The binder covered a stretch of β-sheet on a bacterial DUF3224 domain-containing protein, where aromatic and small residues lie beside proline-containing loops.

Target sequence: MKATARFDVTGWDETPYGEEGDGPHLSEALVVKEYRGDLEGAARARVLMCRADREGPLQDAGYIASERVAGRLAGREGTFVLQHWGIAAAGSPPRTAGHVVPGSGTGELAGLSGTMEIGVDADGRHTLDLEYRIDQRP

The starting design was a 78-residue minibinder that met this surface with its first and third helices and its C-terminal loop.

Starting sequence: SKEEIIEAFLKDLYEKAEEIYFKYKEKGDKESFVKEVRELFDRLVKKHGLDPEEVEKILYWAIYQNLNAFDGEPPFKP

The predicted pose of the binder on its target:
Amino acid sequence: MKATARFDVTGWDETPYGEEGDGPHLSEALVVKEYRGDLEGAARARVLMCRADREGPLQDAGYIASERVAGRLAGREGTFVLQHWGIAAAGSPPRTAGHVVPGSGTGELAGLSGTMEIGVDADGRHTLDLEYRIDQRP
Amino acid sequence: SKEEIIEAFLKDLYEKAEEIYFKYKEKGDKESFVKEVRELFDRLVKKHGLDPEEVEKILYWAIYQNLNAFDGEPPFKP
Repeated sequence: MKATARFDVTGWDETPYGEEGDGPHLSEALVVKEYRGDLEGAARARVLMCRADREGPLQDAGYIASERVAGRLAGREGTFVLQHWGIAAAGSPPRTAGHVVPGSGTGELAGLSGTMEIGVDADGRHTLDLEYRIDQRP
Repeated sequence: SKEEIIEAFLKDLYEKAEEIYFKYKEKGDKESFVKEVRELFDRLVKKHGLDPEEVEKILYWAIYQNLNAFDGEPPFKP
């Protein structure tokens, strides 16, 4: 099954944790998100980021995230956890990937599993694409 | 191979988009940046013989992720 949603970042609390000076910028963030579309709800993500120490329109950078979503997926209400990552490097397309953590689904989302990708649409909105299944008993 | 063509297209796009960014960064002229990157994309798609629908997500990333740089923001919104 496929689900598509847009999201807004409604909170961003970022703290540096790396050594100051030459070298990459390291930070951790608490990120608050709101999903609309096939997924409707709120999420909190804990993110670790690494950005190259240079200026430009596209930096060499990466992130890893663990994100708890509370809401409704295609009419099913519950919570679940996404774990996902991304990289950006000069001369390559940005790449993101992730998954539903097995066993993390609650409520009507018990048995949820799947893979995910974050993107940007033609209007500049951030998107989530989720390919999922819900293991059910007859 | 198609992969080599896309790689050459990406390097071409990203290099020239960086030039456009620095052209408009000091003025903060995001609108002109977006316009010129879209025109650049159209030219490079033709130059490299690509189907624009196959690479359109690269355009969205090149525009909207790079708009974050005008504001000093990270390249991803996770």

Nothing here was measured experimentally; all structures and binding effects are computational predictions. Each mutant was made from the current lead, the best design up to that point, and compared with it.

## P74D

P74D was predicted to compromise binding severely. Pro74, in the binder's terminal loop, had rested against target Trp12 and Arg51, whereas the mutant could not be placed on the target with confidence. Aspartate might seem a good partner for arginine, but proline's nonpolar ring and backbone restraint probably mattered more.

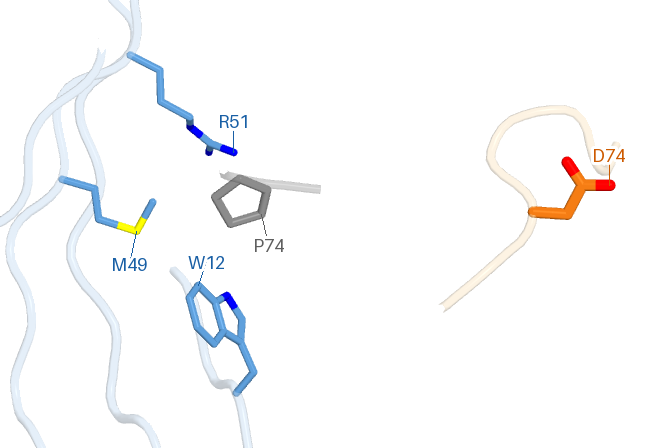
P74D is overlaid on the earlier pose, with the old side chain gray, the new one orange, and target Trp12, Met49 and Arg51 blue. Dashes in these pictures mark polar contacts in a single prediction; the text goes by what most predictions agree on, which may be fewer bonds.

## P78D

Introduced into the current lead, P78D greatly loosened modelled binding. The binder's last residue, Pro78, had nestled against target Trp12, Val47 and Tyr63, with its backbone hydrogen-bonded to target Lys33. The mutant had no reliable bound position, plausibly because an extra carboxylate is costly to bury in such a nonpolar patch.

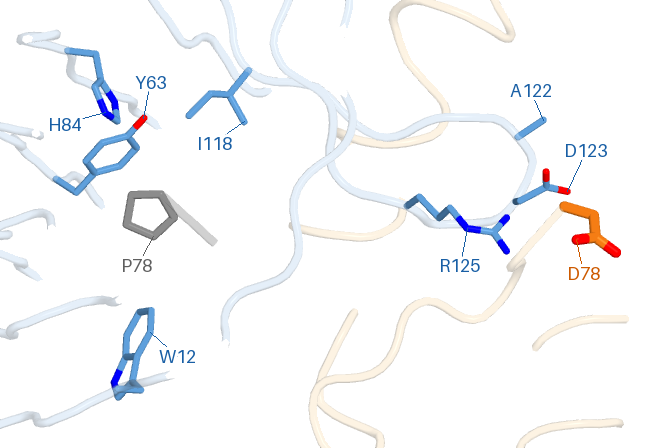
P78D is overlaid on the earlier pose, with target residues including Trp12, Tyr63 and His84.

## L10I

The computed outcome for L10I was positive for binding, and this mutant became the current lead. Both side chains touched target Pro93 from the first helix. Elsewhere, binder Ile58 gained contact with target Pro93 and binder Lys77 with target Trp12. Binder Tyr64 formed a hydrogen bond to target His126 while leaving target Asp123 and Gly124, and binder Tyr21 left target Gly56. Isoleucine's different branching may have adjusted how the helices sat on the target.

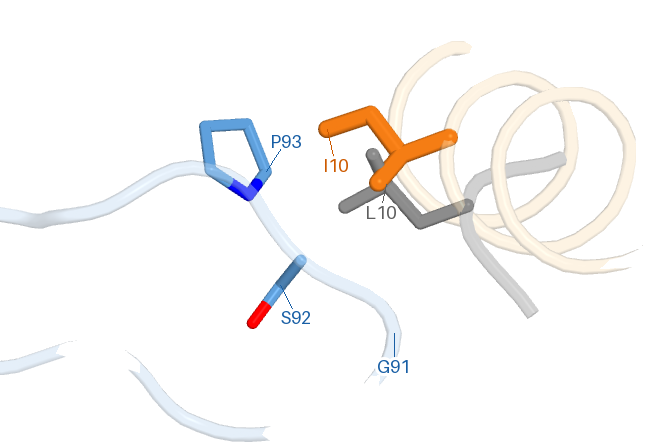
L10I is shown beside target Gly91, Ser92 and Pro93.

## F76Q

Set against the current lead, F76Q was a far weaker predicted binder. Phe76, in the binder's terminal loop, had lain across target Tyr63, Gly86, Ile87, Ala88 and Pro94. With glutamine, the model found no dependable pose. Small residues in a sheet leave room for a flat ring, and a flexible polar amide was probably a poor substitute.

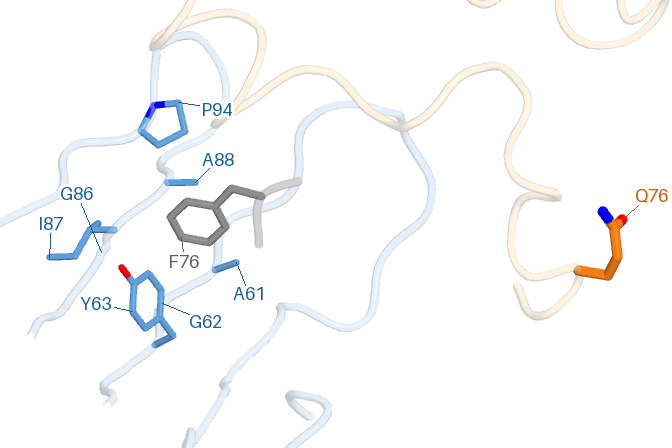
F76Q is overlaid on the earlier pose, with target residues including Tyr63, Gly86, Ile87 and Ala88.

## F76K

Versus the current lead, F76K was predicted to bind far worse. It removed the same ring from the patch around target Tyr63 and Gly86, and the binder's placement again became uncertain. Lysine's hydrocarbon stem apparently could not replace an aromatic face, and burying its charge would likely add a penalty.

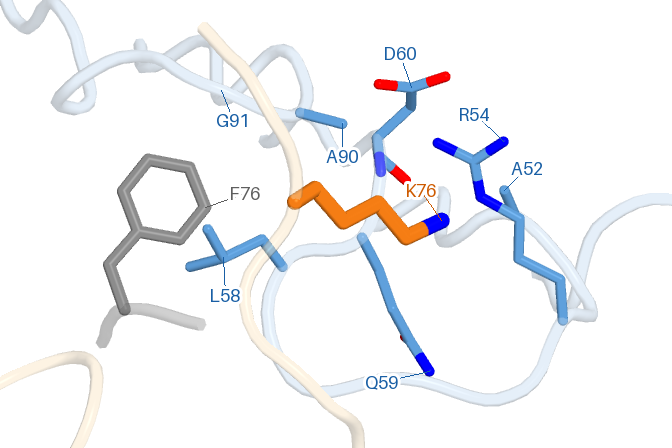
F76K is overlaid on the earlier pose, with target residues including Arg54, Leu58, Gln59 and Asp60.

## I5V

I5V appeared neutral in the predictions and was not kept. Neither residue made lasting contact with the target from this site early in the first helix, consistent with the loss of one methyl group mattering little.

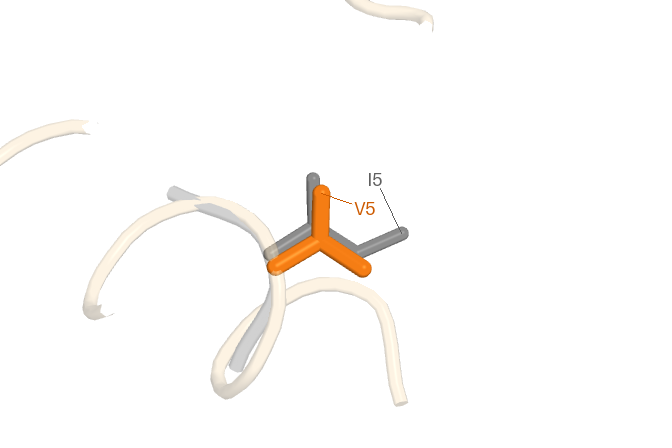
I5V is shown with no target residue near enough to draw.

## Y60N

Built into the current lead, Y60N tightened predicted binding and was carried forward with L10I. From the third helix, asparagine touched target Val120, Asp121 and Ala122, just as tyrosine had, while binder Phe76 gained contact with target Gly62. A compact polar side chain may have fitted better where this target strand runs into a loop, though the contacts alone did not establish why.

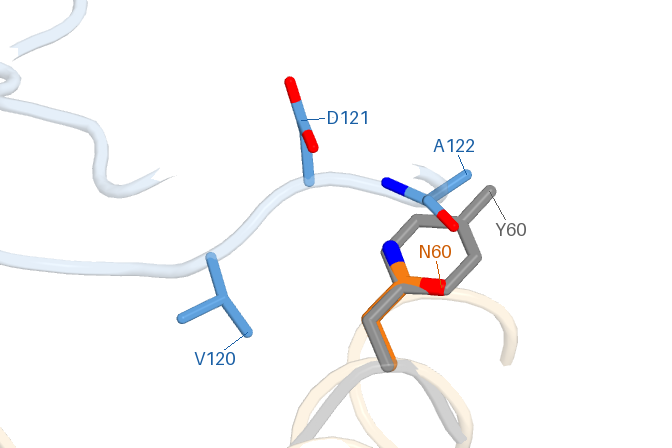
Y60N is shown against target Val120, Asp121 and Ala122.

## N60V

Computed against the current lead, N60V came out negative for binding. Valine kept the contacts with target Val120 and Ala122 but lost the one with Asp121, and a salt bridge appeared between binder Glu18 and target Arg54. Valine lacks a polar amide and branches close to the backbone, either of which may have suited this helix position poorly.

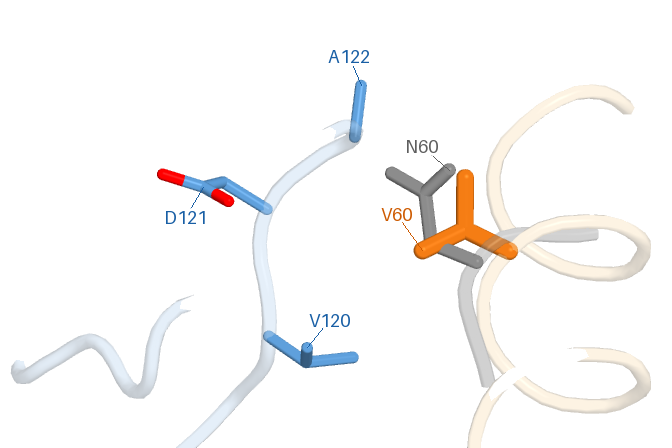
N60V is shown with target Val120, Asp121 and Ala122.

## Y64F

The Y64F mutant was a weaker predicted binder than the current lead. Binder Tyr64, on the third helix, had leaned on target Val120 and His126 and hydrogen-bonded to the histidine. Phenylalanine kept both neighbors and added target Gly124, but lost the hydrogen bond. Since only the hydroxyl was removed, that bond probably contributed.

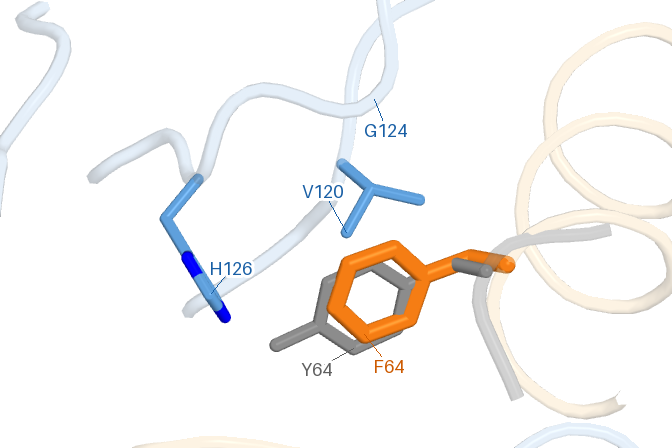
Y64F is shown beside target Val120, Gly124 and His126.

## E73M

Compared with the current lead, E73M bound far worse in the model. Glu73, in the binder's terminal loop, had only grazed target Arg51 and Gln59, while methionine settled against target Trp12. These contacts did not explain so large a drop. Glutamate may have offered longer-range attraction to the arginine, or methionine may have disturbed the loop's seating.

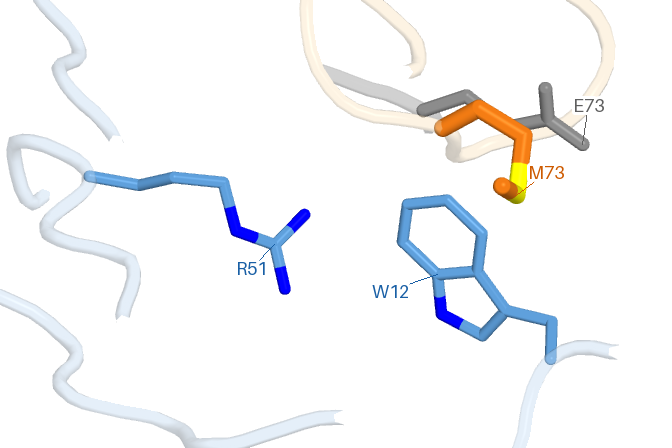
E73M is shown near target Trp12 and Arg51.

## E56A

E56A appeared to compromise predicted binding. Neither side chain held a steady contact with the target from this third-helix position, and the only contact change was a new hydrogen bond from binder Asn60 to the backbone of target Val120. The contacts left the loss unexplained.

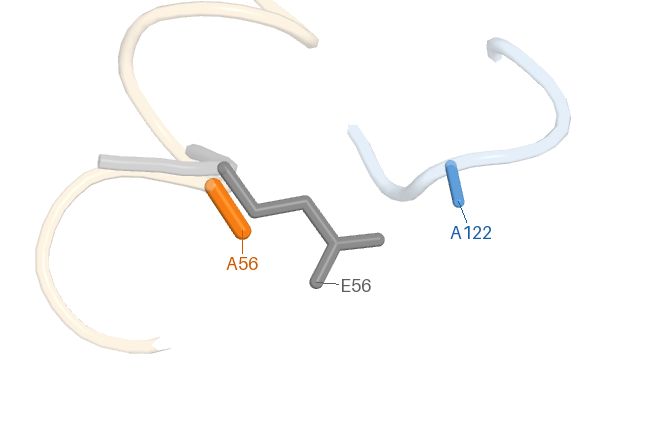
E56A is shown with target Ala122.

## N66M

Placed in the current lead, N66M roughly preserved modelled binding and was not adopted. Binder Asn66, on the third helix, had touched target Pro57, and methionine reached target Leu58 as well. Extending a flexible nonpolar chain over this loop was apparently not enough to help.

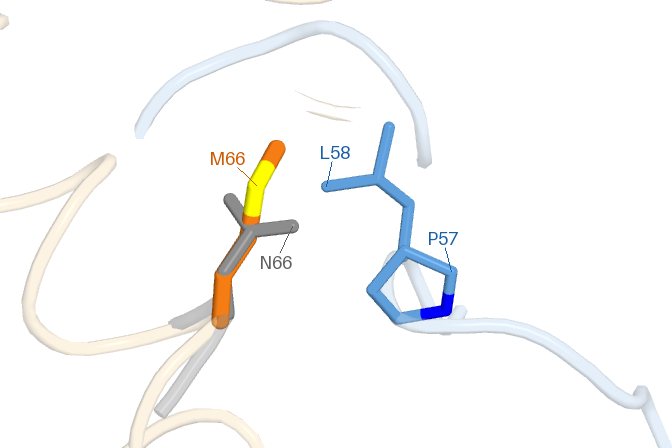
N66M is shown against target Pro57 and Leu58.

## Y64M

For Y64M, the computed effect on binding was negative. Methionine touched target Val120, Gly124 and His126 but lacked tyrosine's hydrogen bond to the histidine. Binder Asn60 lost target Ala122, and binder Phe76 lost target Ala61 and Gly62. New hydrogen bonds, from binder Asn60 to the target Val120 backbone and from the binder Lys77 backbone to target His126, evidently did not compensate. Like Y64F, this pointed to a role for the hydroxyl.

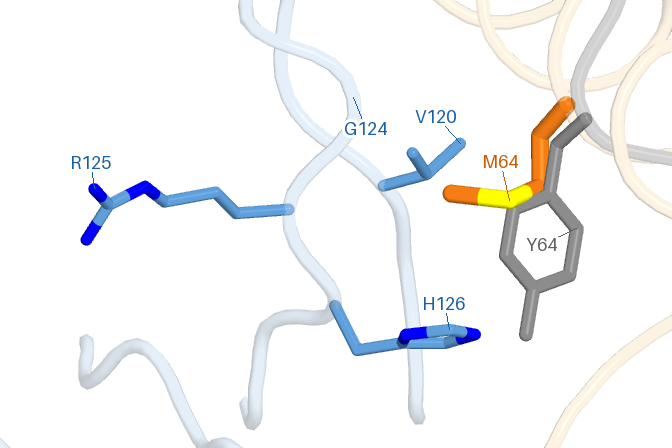
Y64M is shown among target Val120, Gly124, Arg125 and His126.

## E18R

E18R was predicted to be about equivalent to the current lead, which stayed in place. Binder Glu18, on the first helix, had lain against target Pro57 and Leu58, whereas arginine only brushed target Leu58 and Gln59. Tolerance of both reversed charge and lighter contact suggested that this position contributed little.

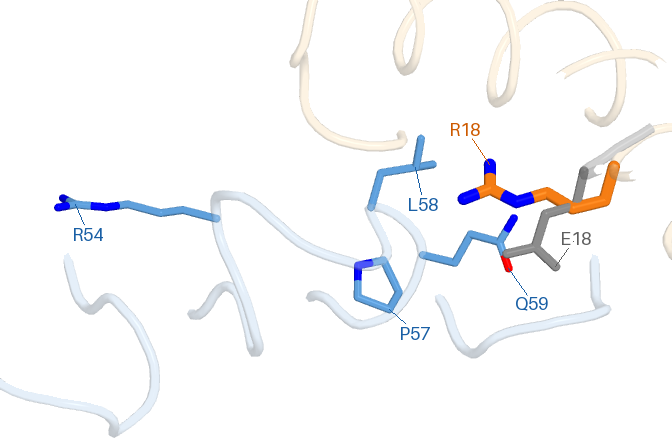
E18R is shown near target Arg54, Pro57, Leu58 and Gln59.

## N66Y

Versus the current lead, N66Y was predicted to bind better, and it joined L10I+Y60N. Tyrosine covered target Pro57 and Leu58, where asparagine had reached only the proline. Binder Pro75 traded target Ala61 for Gln59, and binder Phe76 lost target Ala61 and Gly62. Methionine at position 66 had reached the same neighbors as tyrosine without benefit, so the gain may have come from how a broad, rigid ring fitted the loop.

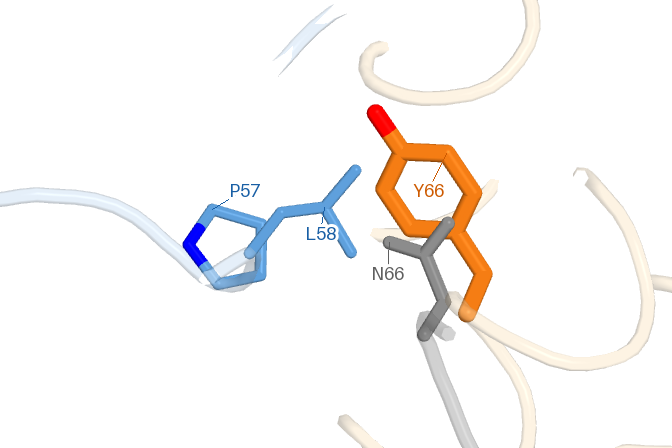
N66Y is shown against target Pro57 and Leu58.

## R38Q

R38Q appeared neutral for predicted binding and was not retained. Binder Arg38 had reached from the second helix to hydrogen-bond with the backbone of target Ala122. Glutamine made no persistent contact, while binder Gln65 gained one with target Leu58. The arginine's bond thus seemed dispensable, perhaps because water could replace it.

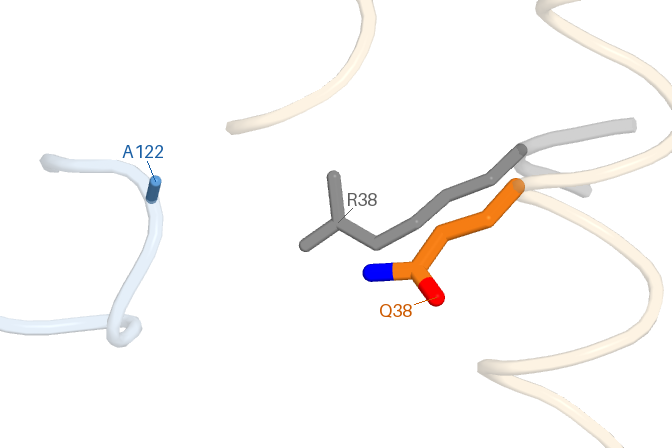
R38Q is shown with target Ala122.

## N60V in the Tyr66 background

Introduced into the current lead, N60V again loosened predicted binding, so Asn60 stayed. This time valine kept asparagine's contacts with target Val120, Asp121 and Ala122, while binder Pro75 lost target Gln59. Loss of the aspartate contact therefore could not explain both valine results, making side-chain polarity or shape the likelier cause.

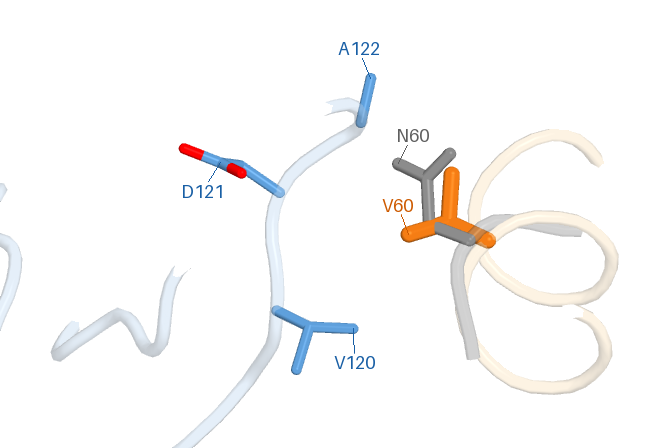
N60V is shown beside target Val120, Asp121 and Ala122.

## F76W

The computed outcome for F76W was essentially flat, and phenylalanine was kept. Tryptophan retained the contacts with target Tyr63, Gly86, Ile87, Ala88 and Pro94 and added target Ala61 and Gly62. Alongside the glutamine and lysine results, this suggested that the patch favored an aromatic ring but gained little from a larger one.

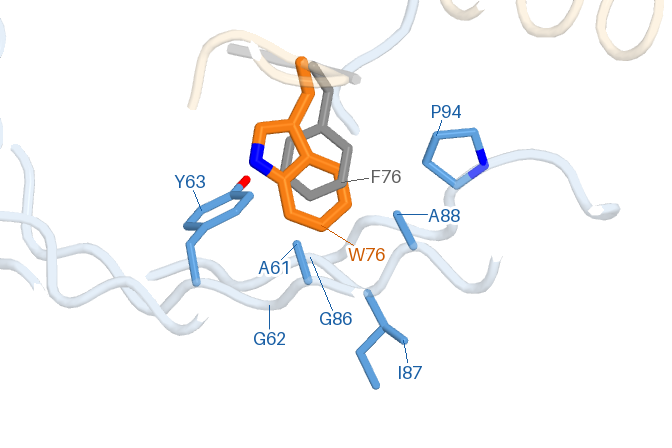
F76W is shown with target residues including Ala61, Gly62, Tyr63, Gly86 and Pro94.

## What the target wants from a binder

The best design overall was L10I+Y60N+N66Y. It was predicted to bind far better than the start, and its interface was modelled with confidence.

Final sequence: SKEEIIEAFIKDLYEKAEEIYFKYKEKGDKESFVKEVRELFDRLVKKHGLDPEEVEKILNWAIYQYLNAFDGEPPFKP

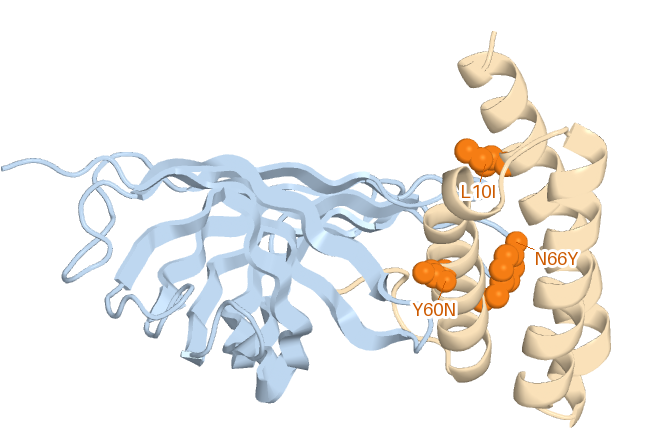
The final complex is shown with the target pale blue, the binder pale orange, and the side chains of L10I+Y60N+N66Y as orange spheres.

The predictions favored a terminal loop anchored on the target's sheet. Binder position 76 needed an aromatic ring, phenylalanine or tryptophan, over target Tyr63 and Gly86 to Ala88, and binder Pro74 and Pro78 were strongly preferred to aspartate near target Trp12. Polar or charged replacements at these positions were among the most damaging mutations and are the first thing to avoid.

On the helices, the predictions favored binder Ile10 against target Pro93, a small polar Asn60 beside target Val120 to Ala122, Tyr64 hydrogen-bonded to target His126, and Tyr66 over target Pro57 and Leu58. They disfavored tyrosine or valine at binder position 60 and phenylalanine or methionine at 64. Binder positions 5, 18 and 38 each tolerated the one mutation tried. Binder Glu56 and especially Glu73 were worth keeping despite little or no direct contact, so a sparse set of contacts was no guarantee that a residue could be changed freely.